# Substitutions in a Nanobody Against an Inhibitor I9 Domain-Containing Protein

The target was an Inhibitor I9 domain-containing protein from *Fusarium oxysporum*, and the binder was a nanobody of 113 residues.

Target sequence: MDATKQIHLIAEGNNRPSSRQNLCVFIRLKAGAPARAHSSYAIRTLIQEKLSAVSNKIRQVFQARSGWAVLTADSETGDFLVEKQAEWAAELGATTVETNK

Starting binder sequence: EVQLVESGGGVVQPGGSLRLSCVASRITDSGNIMAWYRQTPGNQRDWLATIGSDGNAAYADSVKGRFTVSRDNAKNTVYLQMNSLRPEDTALYYCRDYYNGYWGQGTLVTVSS

Folding the sequences together gives this model.
């Protein structure tokens, strides 16, 4: 089986990603929001302090054009962050917390 | 709409190296946070590495120390340098734009003696 045919067969089996593969949670901030000047560590620490259940589940925090992106260990943690955003995100001045589409 | 094209796959012997490229048609509003995944037949796509717009990266334990993700923002390109390849690294490798959720079509890596 040539490489092109093998690629096609693999892609046919799972052509659209499931929500379980969404590991990034976006924290949207207005331009100029003070939280844009925080460090990645400060963002991570604030989330972990507000939601102790996620302390070992945040892999990395990345600066993003729209604010911050939080890479989680699994999609369940990402969903939890979105579900509980009222408990932590207002302190950052977030306009929205959402997963990627 | 972002279009993603992977390239650089091929056949290598165990212990070999390959460099994959992923070219994006444009940068997204999210700052172009990009990831690499791989897939074997009958399995879900496994996350390997993620890179932010500033070049900071995170890796799955299975590839730490062997794989390196990097980017060239002027070319809208993300790379995956794969060293010390093993037969279990044989897979279809995809890049992904996390903000829009789009995937490339994949590039095949075969590691076989």

Residues are numbered sequentially along each chain, not by an antibody scheme. All structures and all binding changes here were computed by a structure prediction model, not measured in the laboratory, so whether any of these designs really binds is unknown.

The modelled site on the target combined helix residues (Ile7, Ile10, Arg20, Gln21), strand residues (among them Cys24, Phe26, Arg28, Phe62 and Leu71) and loop residues (among them Asn14, Asn22, Arg65 and Asn100). In the starting binder, much of the contact came from the framework: Gln39, Pro41 and Leu92 lay against Ile10, Trp47 against Leu23, Arg59 and Leu71, and the side chain of Tyr37 hydrogen-bonded to the backbone of Gln21. In CDR2, Thr50 and Asn56 met Phe62. In CDR3, Arg96 bonded to Gln21 and Asn22, Tyr98 touched Cys24, and Tyr99 covered Phe26 and Arg28. Each mutant below was compared with the reference, the best design up to that point.

1. Thr50→Trp + Tyr98→Met in the binder: likely a far poorer binder than the reference, which stayed unchanged. Thr50, in CDR2, had rested on the target's Phe62, and Tyr98, in CDR3, on Cys24. The mutant gave no reliable pose, so its new contacts could not be read. Tryptophan is much larger than threonine and may not have fitted beside Phe62, but the two changes were not separated.

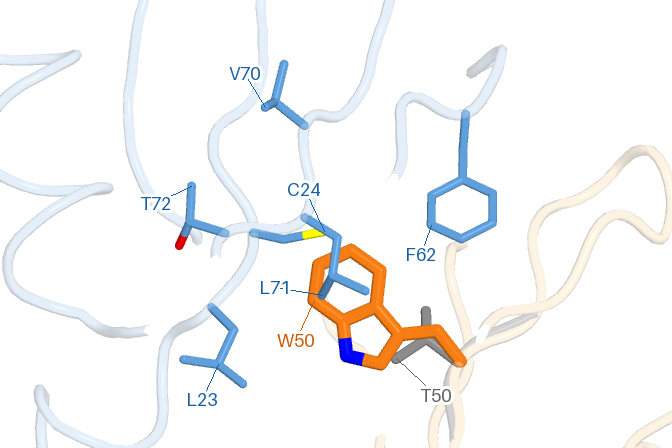
Thr50→Trp laid onto the earlier design's pose, near target residues Phe62 and Leu71; the old side chain is gray, the new one orange and the target's residues blue. In every panel, a dashed line is a polar contact in that particular model; only those that persist from model to model count as bonds in the text.

2. Given Ser30→Ile + Thr50→Val, the binder was predicted to bind the target much worse, and the reference was kept. Ser30, in CDR1, had only grazed Arg65 of the target, while Thr50 sat against Phe62. Again no dependable pose emerged. Both substitutions replaced a polar side chain with a purely greasy one, which may have suited the site poorly; which of them did the harm is unknown.

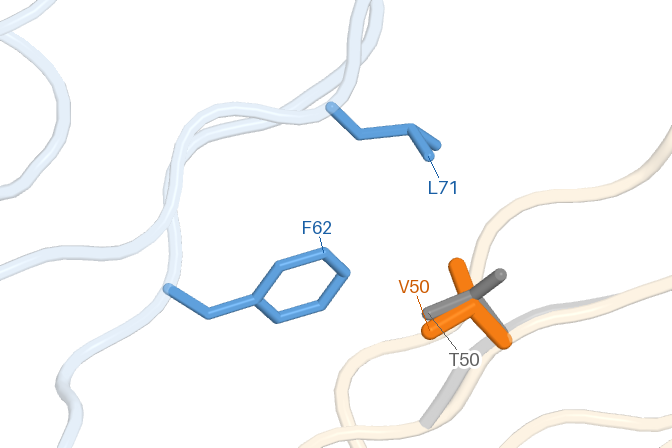
Thr50→Val, with target residues Phe62 and Leu71.

3. Ser30→Asp + Asn32→Asp, both in CDR1, made a probably better binder, and this mutant became the new reference. Ser30 had grazed Arg65 and Asn32 had no lasting contact. Afterward Asp30 hydrogen-bonded to the target's Ser66, and Asp32 lay against Ala64 and Arg65, its side chain bonding to the backbone of Arg65. Negative charge probably suited the neighborhood of the basic Arg65, though the pair shared the credit.

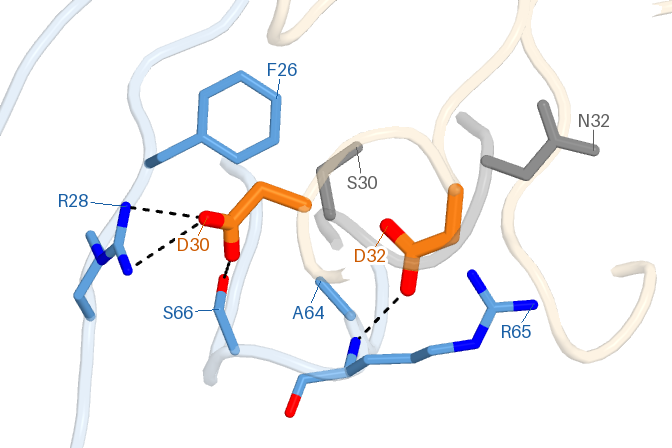
Ser30→Asp and Asn32→Asp, with target residues Arg28, Ala64, Arg65 and Ser66.

4. Asp32→Asn + Tyr99→Asp in the binder: likely on par with the reference, so nothing was carried forward. Asn32 lost the contacts with Ala64 and Arg65. In CDR3, Tyr99 had covered Phe26 and hydrogen-bonded to Arg28 and Glu98 of the target; Asp99 kept only Phe26. The contacts did not explain why so many losses cost so little.

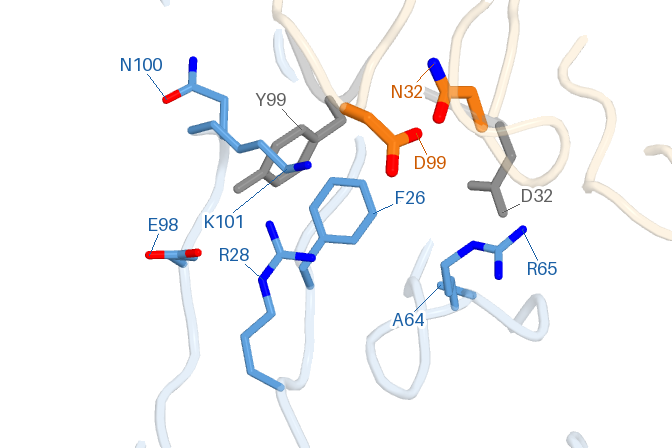
Tyr99→Asp and Asp32→Asn, with target residues Phe26, Arg28, Arg65 and Glu98.

5. Given Ala58→Thr + Tyr99→Asn, the binder was expected to bind the target worse, and the reference stood. In CDR2, Ala58 had brushed Gln60, Phe62 and Leu71; Thr58 settled on Gln60. Asn99 still touched Phe26 and its backbone bonded to Asn100, but the bonds to Arg28 and Glu98 were gone, as was the one from the binder's Arg96 to Asn22. The smaller, non-aromatic side chain at 99 may have covered less of the target, though Thr58 could have contributed.

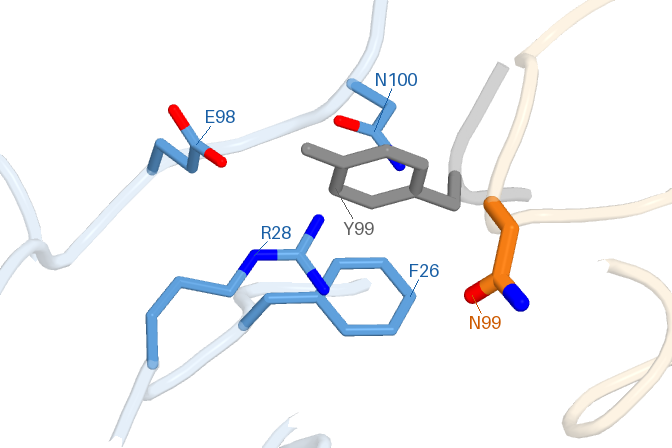
Tyr99→Asn, with target residues Phe26, Arg28, Glu98 and Asn100.

6. Thr50→His + Tyr98→Trp gave a probably much worse binder, and it was set aside. In the reference, Thr50 touched Phe62 and Leu71, while Tyr98 lay over Leu23, Cys24, Phe26 and Leu71 and its backbone bonded to Asn100. The mutant yielded no trustworthy pose. Both new side chains were larger than the old ones, so crowding was a plausible cause, but this mutant alone could not apportion it.

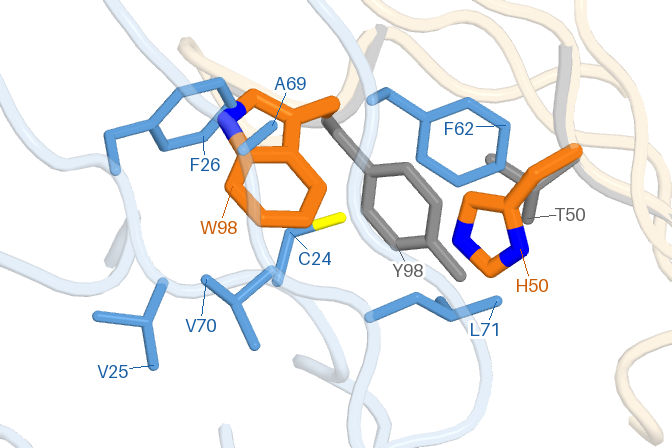
Tyr98→Trp and Thr50→His laid onto the earlier design's pose, near target residues Cys24, Phe26, Phe62 and Leu71.

7. Asp32→Asn + Tyr99→Ile in the binder: likely a far poorer binder than the reference, which was retained. Asn32 again lost Ala64 and Arg65. Ile99 kept Phe26 and gained a backbone hydrogen bond to Asn100, but lost Arg28 and Glu98; the binder's Ile33 also left Ala69. Mutant 4 shared Asp32→Asn, so the difference between the two followed residue 99, where isoleucine, unlike aspartate, offers no polar group to its surroundings.

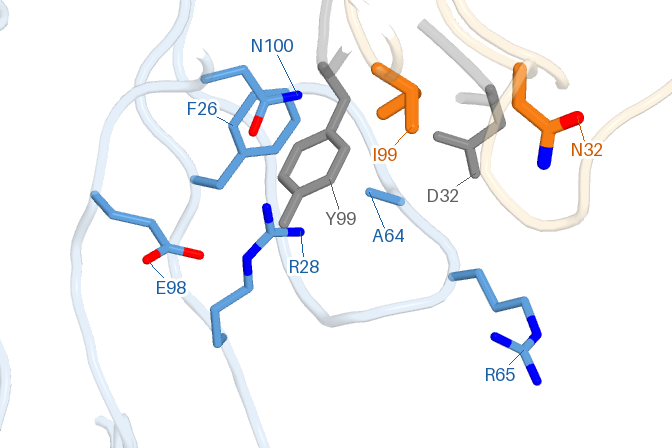
Tyr99→Ile and Asp32→Asn, with target residues Phe26, Arg28, Arg65 and Asn100.

8. Given Tyr98→Trp alone, the binder was predicted to bind the target worse, and the reference held. Trp98 kept Cys24, Leu71 and the backbone bond to Asn100, and reached Phe62, but lost Leu23 and Phe26. Ser53 and Asp54 in CDR2 gained hydrogen bonds to the backbone of Gln63, whereas Arg96 lost its bond to the backbone of Gln21. The bulkier ring probably disturbed its neighbors. Because this single change fell less far than mutant 6, His50 appeared to add harm of its own there.

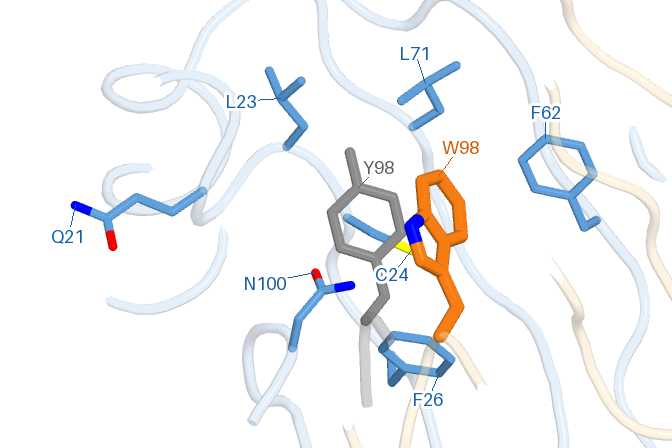
Tyr98→Trp, with target residues Leu23, Cys24, Phe26, Phe62 and Asn100.

9. Asn56→Ser + Tyr99→Phe made a probably better binder, and it became the new reference. In CDR2, Ser56 only skimmed Gln60 and Phe62, where Asn56 had rested firmly on Phe62. Phe99 lost the hydrogen bonds to Arg28 and Glu98 but lay against both Phe26 and Arg28. An aromatic ring without a hydroxyl group seemed to suit this spot, although the two substitutions were not tested apart.

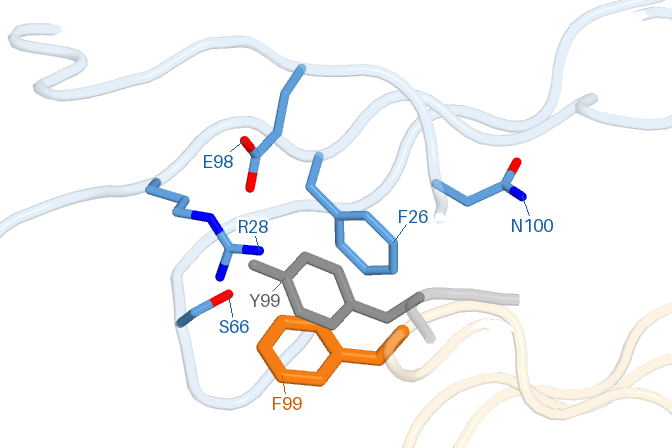
Tyr99→Phe, with target residues Phe26, Arg28, Glu98 and Asn100.

10. Asp29→Asn + Tyr98→Phe in the binder: likely a poorer binder than the reference, which did not change. In CDR1, Asp29 had lain against Arg65 with a backbone hydrogen bond to it; Asn29 merely grazed it. Phe98 kept Cys24 and Leu71 and formed a backbone bond to Asn100, but no longer touched Phe26. Loss of negative charge near Arg65 may have mattered, but the pair left this unresolved.

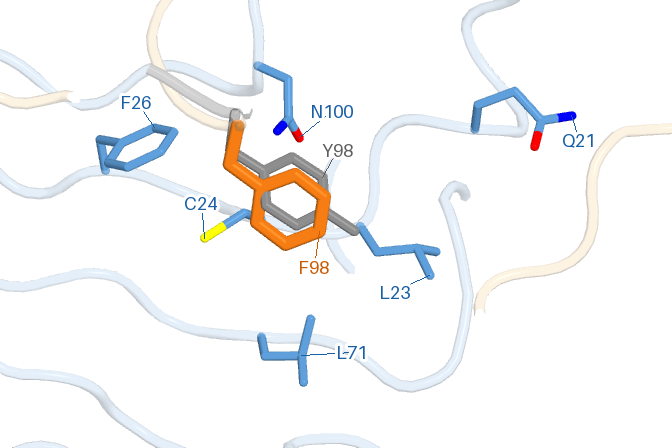
Tyr98→Phe, with target residues Cys24, Phe26, Leu71 and Asn100.

11. Given Asp32→Asn alone, the binder was expected to bind the target far worse, so the reference kept Asp32. That residue had formed a salt bridge with Arg65 and a side-chain hydrogen bond to its backbone; Asn32 scarcely met it. Arg96 also lost its bond to the backbone of Lys101. Asparagine is close to aspartate in size but uncharged, so the missing charge was the likely reason.

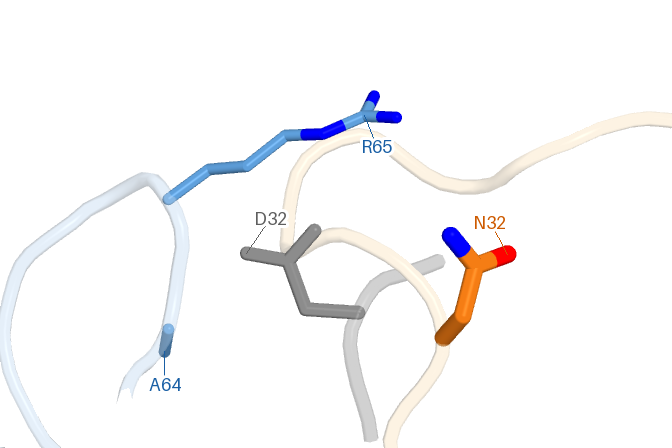
Asp32→Asn, with target residues Ala64 and Arg65.

12. Ser56→Gly + Ala58→Gly, both in CDR2, gave a probably much worse binder, and neither was kept. Gly56 grazed Gln60 and Phe62 just as Ser56 had, but Gly58 lost the packing of Ala58 on Gln60 and only brushed Phe62. Phe99 gained a backbone hydrogen bond to Asn100. These modest shifts did not account for so large a predicted fall.

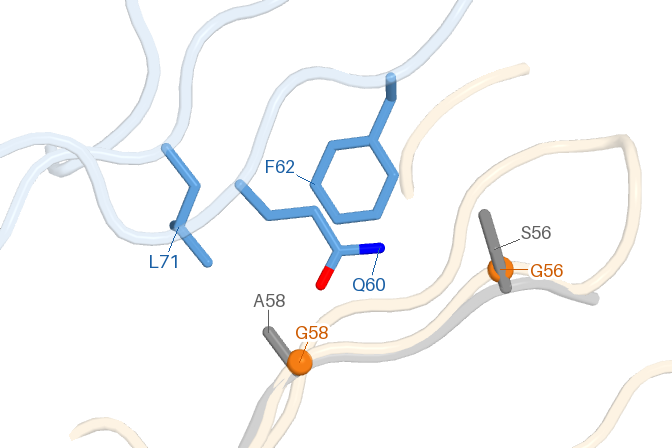
Ala58→Gly and Ser56→Gly, with target residues Gln60, Phe62 and Leu71.

13. Asp32→Tyr in the binder: likely a poorer binder than the reference, which was kept. Tyr32 held no lasting contact, so the salt bridge and hydrogen bond to Arg65 vanished. Ile33 also left Phe26, Thr50 left Leu71, and Arg96 lost the backbone of Lys101. Tyrosine is bulky and uncharged, and probably could not replace aspartate beside a basic residue.

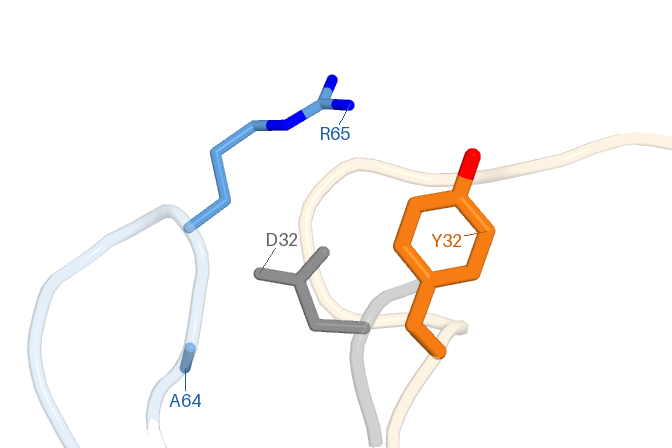
Asp32→Tyr, with target residues Ala64 and Arg65.

14. Given Tyr98→Glu, the binder was predicted to bind the target better, and this mutant became the new reference. Tyr98 had covered Cys24, Phe26, Leu71 and Asn100. Glu98 kept Cys24 and hydrogen-bonded to Asn100 through both side chain and backbone. Elsewhere, Asp30 formed a salt bridge with Arg28, while Asp32 lost its salt bridge with Arg65. A polar, charged side chain probably suited the polar Asn100, and the gain belonged to this substitution alone.

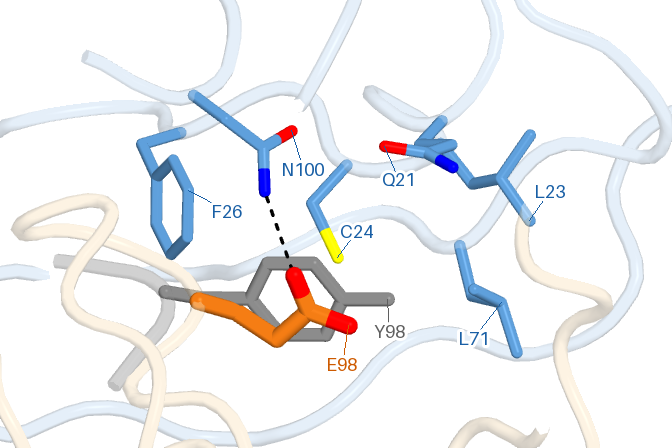
Tyr98→Glu, with target residues Cys24, Phe26, Leu71 and Asn100.

15. Phe99→Ile gave a probably worse binder, and Phe99 stayed. The phenylalanine had covered Phe26, Arg28 and Lys101 and shared a backbone-to-backbone hydrogen bond with Lys101; isoleucine kept only Phe26. The salt bridge between Asp30 and Arg28 also disappeared. The smaller, non-aromatic side chain probably could not cover the same surface.

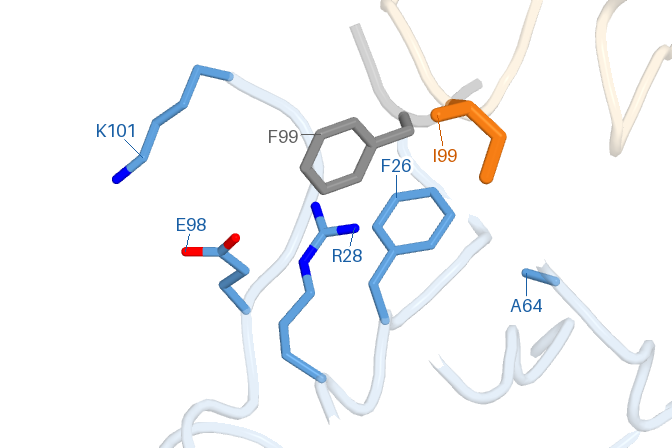
Phe99→Ile, with target residues Phe26, Arg28 and Lys101.

16. Ile33→Pro + Gly101→Asp in the binder: likely a far poorer binder than the reference, which remained in place. In CDR1, Ile33 had touched Phe62 and Ala69; Pro33 touched Phe26 and Ala69. In CDR3, Asp101 gained a salt bridge with Arg20 and packing on Asn100, but Asp30 lost its salt bridge with Arg28. The new charge pair evidently did not rescue the mutant, and the contacts alone did not explain the size of the drop.

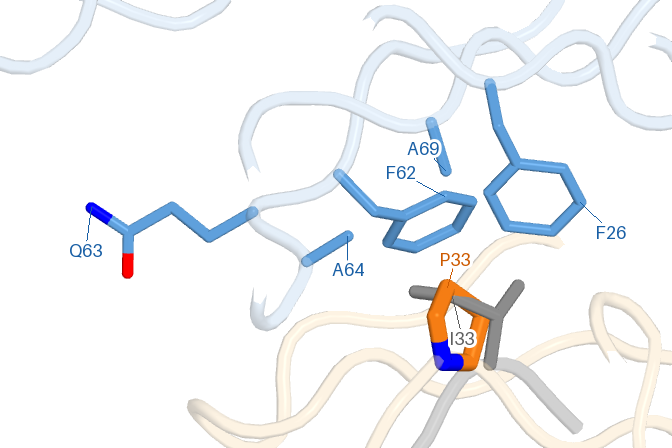
Ile33→Pro, with target residues Phe26, Phe62 and Ala69.

17. Given Thr28→His + Ser53→Ala, the binder was expected to bind the target no differently, so the reference was not replaced. In CDR1, His28 lost the backbone hydrogen bond that Thr28 had made to Arg65. In CDR2, Ala53 lost a faint touch on Gln63. The salt bridge between Asp30 and Arg28 was also absent. Why these losses had so little predicted effect was not clear from the contacts.

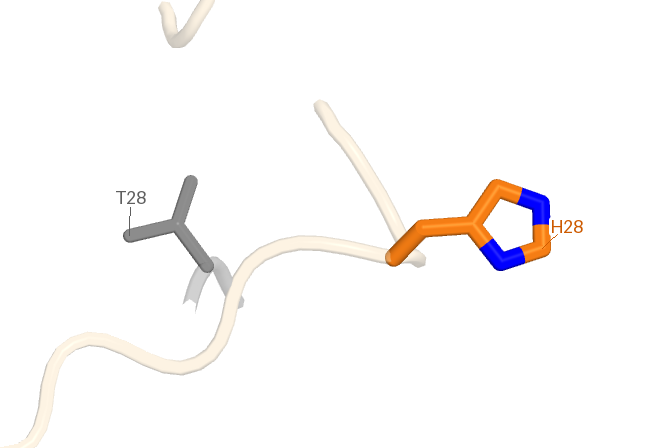
Thr28→His, with the old binder laid onto the new pose; no target residue is close enough to be drawn.

The best design was therefore mutant 14, which carried Ser30→Asp, Asn32→Asp, Asn56→Ser, Tyr98→Glu and Tyr99→Phe. It was predicted to bind far better than the starting binder, with a confidently modelled interface.

Final binder sequence: EVQLVESGGGVVQPGGSLRLSCVASRITDDGDIMAWYRQTPGNQRDWLATIGSDGSAAYADSVKGRFTVSRDNAKNTVYLQMNSLRPEDTALYYCRDEFNGYWGQGTLVTVSS

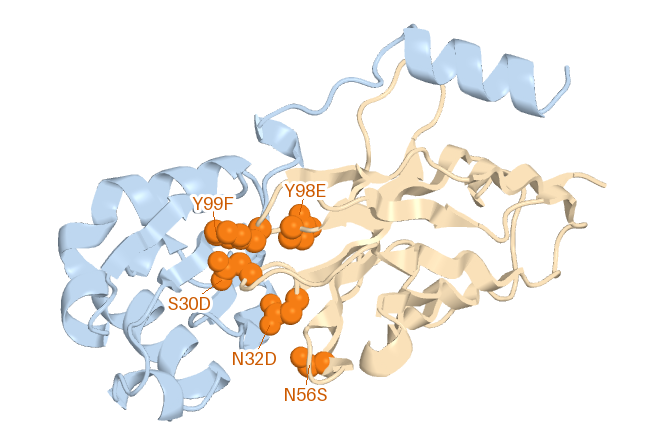
The whole final complex, with the target pale blue, the binder pale orange and the side chains that differ from the start shown as orange spheres.

**What this target wants from a binder**

The predictions favored acidic side chains in CDR1, facing the target's Arg28 and Arg65. Aspartate at 32 had the clearest support: asparagine and tyrosine each lowered the prediction when tried alone, although asparagine was tolerated beside Tyr99→Asp. Aspartate at 30 arrived together with Asp32, so its own share is unproven.

In CDR3, position 99 favored an aromatic ring over Phe26 and Arg28. Isoleucine was worse than phenylalanine when tested alone, while the advantage of phenylalanine over tyrosine came alongside Asn56→Ser. Position 98 favored glutamate, which bonded to Asn100; tryptophan there was worse on its own, and methionine and phenylalanine appeared only in poorer pairs.

In CDR2, threonine at 50 is best left alone: tryptophan, valine and histidine all accompanied large predicted losses, though always with a partner. Paired glycines at 56 and 58 are also best avoided, as is proline at 33 with aspartate at 101, even if the culprit within each pair is unknown. The framework contacts with Ile10, Gln21 and Leu71 were never altered directly, so keeping them is prudent rather than proven.